Target, a DUF306 domain-containing protein from Microbacterium: MSITIAAVLALTGCAGPQITSPVGEWVAVNDDDGSLSIRPDGTFTMTDASFNPLQGRDADNDFNATGTWLTARDNAEIALDFEEASQGSRDVEPRIYFVPFRSGTLRFQDAEGLFDIEFRLVDETSE

Starting binder, a nanobody: QVQLQESGGGLVQPGGSLRLSCAASGRISSIARSSWFRQAPGKEREFVATADENIGETFYADSVQGRFTVSRDNAKNTVYLQMNSLKPEDTAVYYCAIFVLLSDDDIQKYWGQGTQVTVSS

In silico complex, binder last:
Amino acid sequence: MSITIAAVLALTGCAGPQITSPVGEWVAVNDDDGSLSIRPDGTFTMTDASFNPLQGRDADNDFNATGTWLTARDNAEIALDFEEASQGSRDVEPRIYFVPFRSGTLRFQDAEGLFDIEFRLVDETSE
Amino acid sequence: QVQLQESGGGLVQPGGSLRLSCAASGRISSIARSSWFRQAPGKEREFVATADENIGETFYADSVQGRFTVSRDNAKNTVYLQMNSLKPEDTAVYYCAIFVLLSDDDIQKYWGQGTQVTVSS
Repeated sequence: MSITIAAVLALTGCAGPQITSPVGEWVAVNDDDGSLSIRPDGTFTMTDASFNPLQGRDADNDFNATGTWLTARDNAEIALDFEEASQGSRDVEPRIYFVPFRSGTLRFQDAEGLFDIEFRLVDETSE
Repeated sequence: QVQLQESGGGLVQPGGSLRLSCAASGRISSIARSSWFRQAPGKEREFVATADENIGETFYADSVQGRFTVSRDNAKNTVYLQMNSLKPEDTAVYYCAIFVLLSDDDIQKYWGQGTQVTVSS
């Protein structure tokens, strides 16, 4: 079974999920928890999220934000600088939030356990 | 304080080459990302190229893919944009932007003042 994997090998059938970049369109694993667009120009947009990562609370699919992203050291996290954010009609104070970025997922966890939301990359051919 | 010094712009004939430089001075922990943008008169600023140091990847706008190359000299804290096969459509003011993660919650964003690139016969 040496298909394709070998040379890689660097990589093999266990060339597991190859996480080369966070750029792309992301949706929460549970469809109702929001979407996240991460773009190569360094910007991102979070839309209709069911959680407010900046204040550690739930949202009613009305958290929206834009800002700038950077990969953190060793590629384990993405720094999201939430430069403009709102929940409903209320502005939310900007700040930087670090989100784990591993194995094709972005995982937003509240330290107090109020939310634990995973995002997955959307196949670009589906929309 | 970090200061950016851009250089390398100028007038060139179509098909020619230029190399833009963006040198960062001052105290810098490490550069997380270096980007180039451009703005032609009457148009919005557009993305040109990015080098992301942490993931080791480069990204290019479709309009420059294959003709432009970003690179970095870590010893000199300098980012380069090599521009080959230049076209009149590449005429613009080119801006470098450097992003530095100073600490767990402090991202510093530095912009150059821009350098003019003019491609014409």

The site combined target strands bearing Thr68, Trp69, Leu70, Thr71, Asp81, Glu83, Ile96 and Phe98 with loops bearing Ser21, Pro40, Asp41 and Asn75. Residues are numbered sequentially along each chain, not by an antibody scheme. All structures and binding changes here were computed rather than observed. Each mutant was built on the best design so far, the incumbent, and compared with it.

The first mutation, L101W, replaced a CDR3 leucine that lay against target Ala72 and Phe98. It was predicted to destabilize the complex. No reliable binding mode emerged, perhaps because the bulky indole was hard to accommodate.

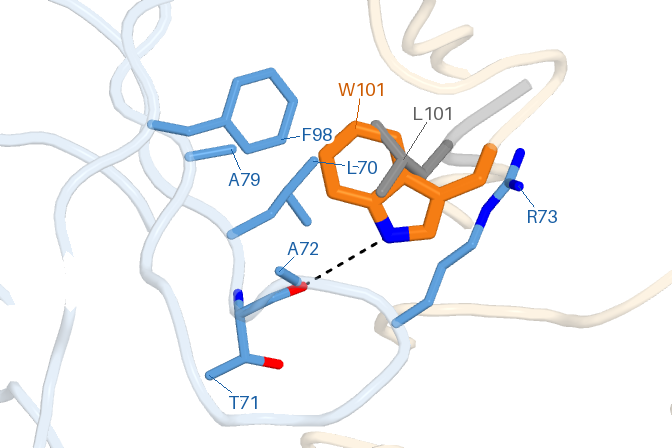
L101W near target Ala72 and Phe98, with the old side chain gray, the new one orange and target residues blue. Each close-up shows one of several predicted models, with close polar atoms joined by dashes; some don't hold up in repeat predictions, and the text doesn't count them.

F59S and D104S came together. In CDR2, Phe59 had covered target Ser21, Val23 and Pro40, while CDR3's Asp104 only grazed target Phe98. The modelled interface was essentially unchanged, and the incumbent stayed. Ser59 merely brushed Pro40, but Ser104 settled against Phe98, so a loss may have offset a gain.

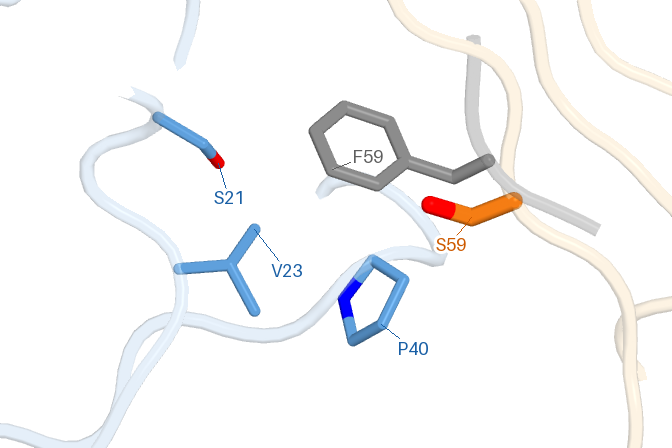
F59S beside target Ser21, Val23 and Pro40.

The next mutant combined S29L, A32P and N54G. In CDR1, Ser29 had no lasting contact and Ala32 touched target Leu70; in CDR2, Asn54 hydrogen-bonded to target Thr71 and its backbone. The modelled interface improved, making this the incumbent. Neither Leu29 nor Pro32 held a steady contact, while the Gly54 backbone hydrogen-bonded to target Asn75. Glycine may have eased the turn and proline stiffened CDR1, but their contributions could not be separated.

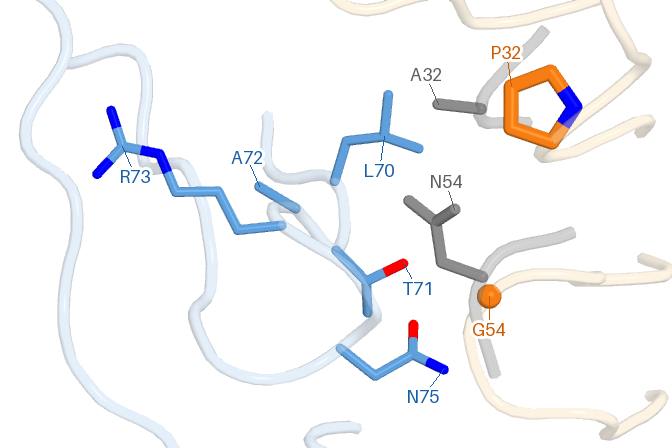
N54G and A32P with target Leu70, Thr71 and Asn75.

R33Q, G54N and E57T followed. CDR1's Arg33 had hydrogen-bonded to the backbone of target Trp69 and rested on Trp69 and Leu70; Gly54 held target Asn75, and Glu57 skimmed target Ser21. The set was predicted to destabilize the complex severely, leaving no dependable pose. Since the starting design had accommodated Asn54, losing arginine's long reach was a plausible cause, though unproven.

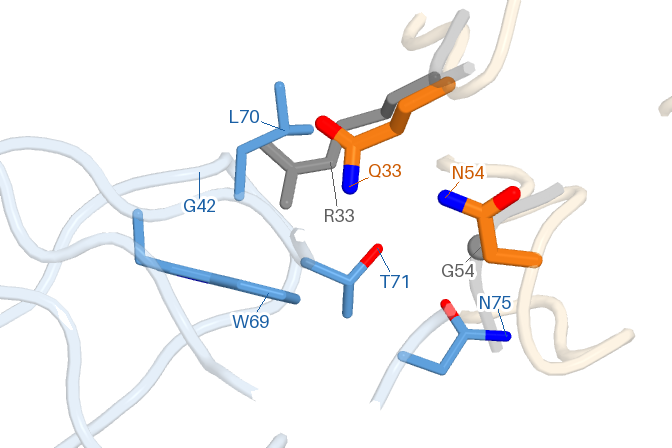
R33Q and G54N, overlaid on the incumbent's pose, with target Trp69, Leu70, Thr71 and Asn75.

In CDR3, V100S and K109H altered a valine at the edge of target Leu70 and a lysine that hydrogen-bonded to target Thr68 and formed a salt bridge with Glu83. The modelled interface deteriorated sharply. The nanobody shifted, with Ser100 still marginal and His109 simply leaning on Thr68. Shorter and mostly neutral, histidine probably could not replace lysine's charge pairing.

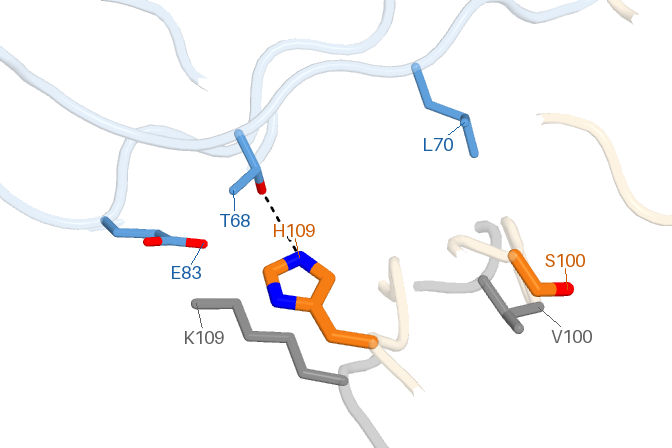
K109H and V100S with target Thr68, Leu70 and Glu83.

L101W was then tried on this incumbent, where Leu101 touched target Ala79 and Phe98. A large destabilization was predicted. Trp101 reached target Leu70, Ala79 and Ile96, but binder Lys109 lost its packing on Thr68 and its salt bridge to Glu83. The ring apparently found room at the expense of other CDR3 contacts.

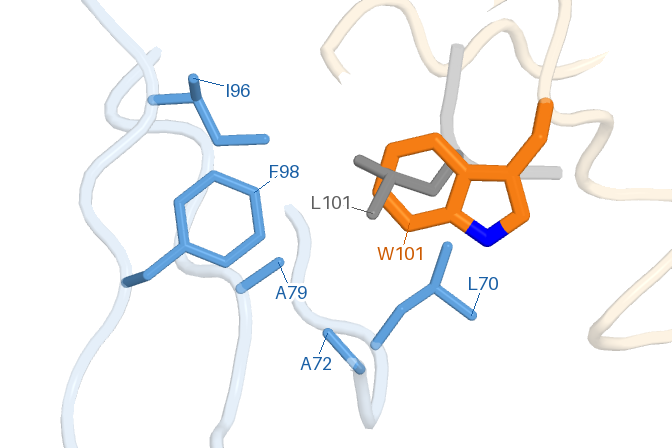
L101W among target Leu70, Ala79, Ile96 and Phe98.

Another mutant carried G54P, F99I and S103R. Gly54 had bonded to target Asn75, while in CDR3 Phe99 sat on target Thr68 and Ser103 grazed Phe98. Together they were predicted to destabilize the complex greatly, and no convincing pose was found. Proline restricts the backbone and lacks an amide hydrogen, and isoleucine lacks a flat ring; either could have mattered, as could the added arginine.

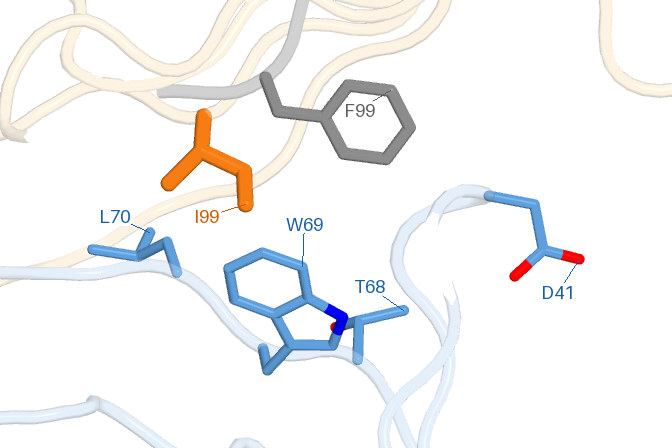
F99I near target Thr68, Trp69 and Leu70.

I55L and F99Y changed a CDR2 isoleucine lying on target Ser21 and Pro22, and the phenylalanine over target Thr68. This pair was predicted to stabilize the complex and was carried forward. The pose shifted, bringing Leu55 against target Ile19, Ser21, Trp69 and Thr71. Tyr99 covered target Thr68, Leu70 and Asp81 and hydrogen-bonded to Asp81 and Glu83. A hydroxyl donor suits those carboxylates, and leucine's different branching may have fitted its niche better, but neither was tested alone.

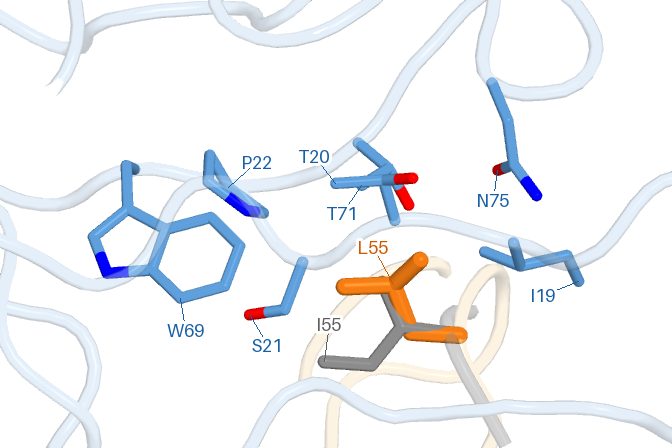
I55L among target Ile19, Ser21, Pro22, Trp69 and Thr71.

R33M and D52V addressed two residues facing the same target strand: Arg33 bonded to the Trp69 backbone, and CDR2's Asp52 to both the backbone and side chain of Thr71. The modelled interface deteriorated badly, with no trustworthy pose remaining. Neither nonpolar replacement could make those hydrogen bonds, which likely left the strand's polar groups without partners.

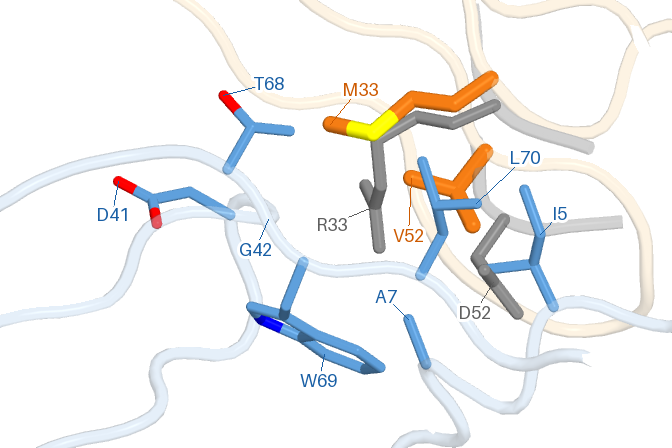
R33M and D52V near target Asp41, Thr68, Trp69 and Leu70.

Next came P32F, L55R and Y99S. Pro32 by now touched target Leu70, Leu55 nestled between target Ser21 and Trp69, and Tyr99 bonded to target Asp81 and Glu83. The prediction was a severely destabilized complex without a well-defined pose. Serine could hardly span tyrosine's distance, arginine put charge where leucine had packed, and phenylalanine added bulk, so blame could not be assigned.

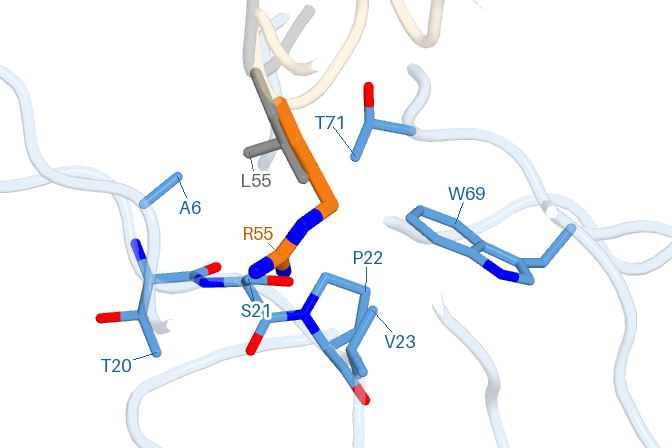
L55R, overlaid on the incumbent's pose, with target Ser21, Pro22, Trp69 and Thr71.

D52N alone modified the aspartate that hydrogen-bonded to target Thr71 and its backbone. The modelled interface improved, and the mutant became the incumbent. Asn52 kept the side-chain bond, gave up the backbone one and packed against target Trp69. The amide may have helped by preserving hydrogen bonding without burying a negative charge against an acidic target.

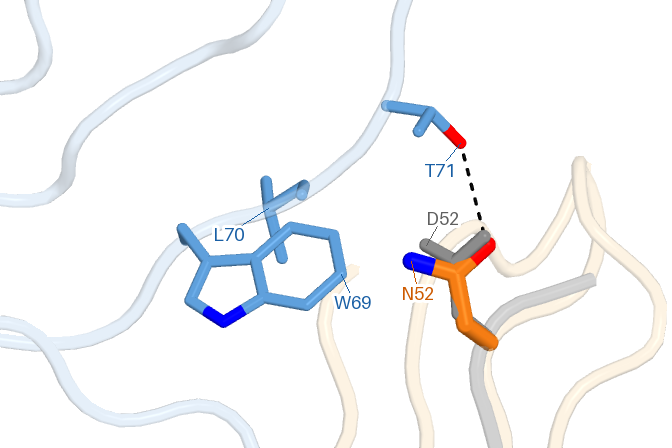
D52N beside target Trp69, Leu70 and Thr71.

G54R placed a long side chain where glycine's backbone had bonded to target Asn75. Predicted stability hardly moved, so Gly54 was retained. Arg54 lay on target Thr71 and hydrogen-bonded to Asn75 and the backbones of Ala72 and Arg73. However, binder Asn52 lost its bond to Thr71, and the salt bridge to Arg73 passed from binder Asp105 to Asp104. Gains and losses seemingly cancelled.

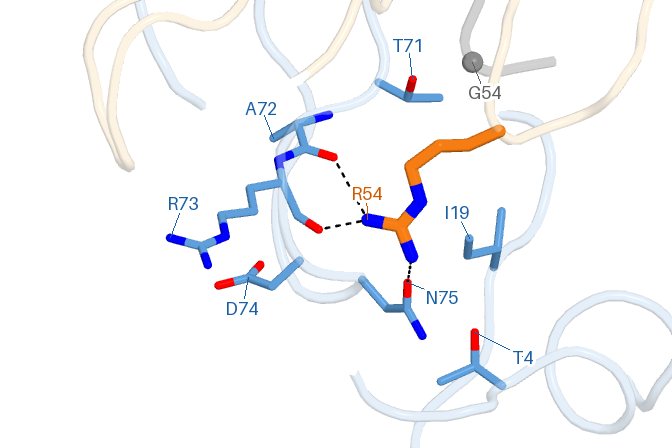
G54R with target Thr71, Ala72, Arg73 and Asn75.

In CDR3, I107L and Q108R replaced an isoleucine resting on target Leu70, Ile96 and Phe98 and a glutamine with no persistent partner. They were predicted to destabilize the complex. Leu107 touched the same residues and Arg108 found no steady partner, so the contacts did not explain the loss.

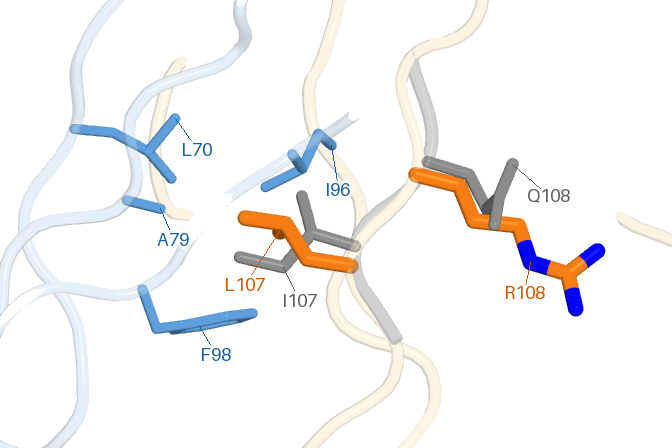
I107L and Q108R near target Leu70, Ile96 and Phe98.

G54D, I107P and K109L altered the glycine bonded to target Asn75, the isoleucine on that hydrophobic patch and the lysine paired with target Glu83. The modelled interface deteriorated drastically, and no credible pose was obtained. Leucine could not form the salt bridge, proline may have distorted CDR3, and aspartate added negative charge; any of these might have contributed.

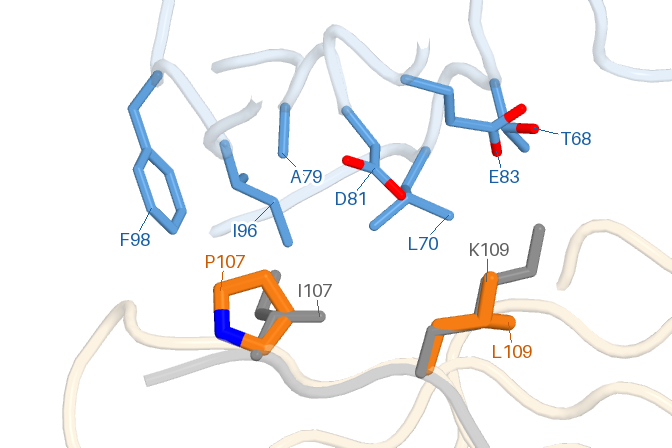
I107P and K109L, overlaid on the incumbent's pose, with target Leu70, Glu83, Ile96 and Phe98.

L101W was also tested in this background, where Leu101 no longer had a steady target contact. The mutation was predicted to destabilize the complex, even though Trp101 reached target Phe98. That contact did not account for the result; across all its backgrounds, tryptophan may simply have suited the loop poorly.

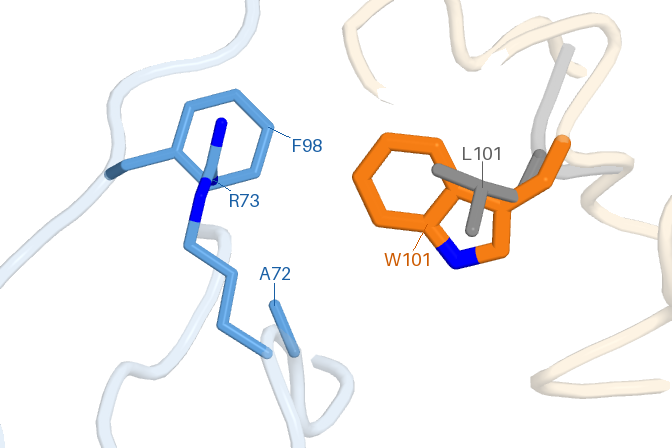
L101W with target Ala72, Arg73 and Phe98.

The best design overall carried S29L, A32P, D52N, N54G, I55L and F99Y. It was predicted to form a far more stable complex than the starting nanobody, although its modelled interface was only moderately certain.

Final design: QVQLQESGGGLVQPGGSLRLSCAASGRILSIPRSSWFRQAPGKEREFVATANEGLGETFYADSVQGRFTVSRDNAKNTVYLQMNSLKPEDTAVYYCAIYVLLSDDDIQKYWGQGTQVTVSS

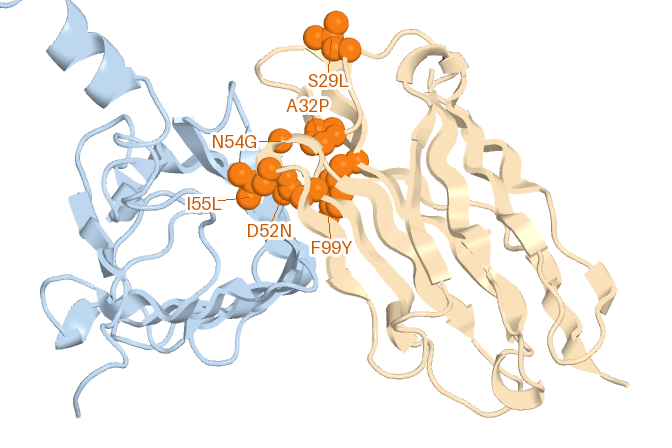
The final complex, with the target pale blue, the binder pale orange and side chains that differ from the start as orange spheres.

The predictions favored a binder that meets the target's Thr68–Thr71 strand with hydrogen bonds: arginine at binder position 33 for the Trp69 backbone, and a neutral amide at 52 for Thr71. Target Asp81 and Glu83 were best served by Tyr99's ring and hydroxyl together with Lys109's positive charge. Aliphatic side chains suited the packing sites, with Leu55 against target Ser21 and Trp69, and Ile107 on target Leu70, Ile96 and Phe98. At the rim, binder Phe47, Thr50 and Phe59 met target Asp41, Asp105 paired with target Arg73, and position 54 reached target Asn75 about equally well with glycine or arginine.

The predictions disfavored tryptophan at 101 in every background tried. They also argued against replacing Arg33, Ile107 or Lys109, removing the ring at 99, or making 52 nonpolar, though those warnings came from combined mutations and were less certain.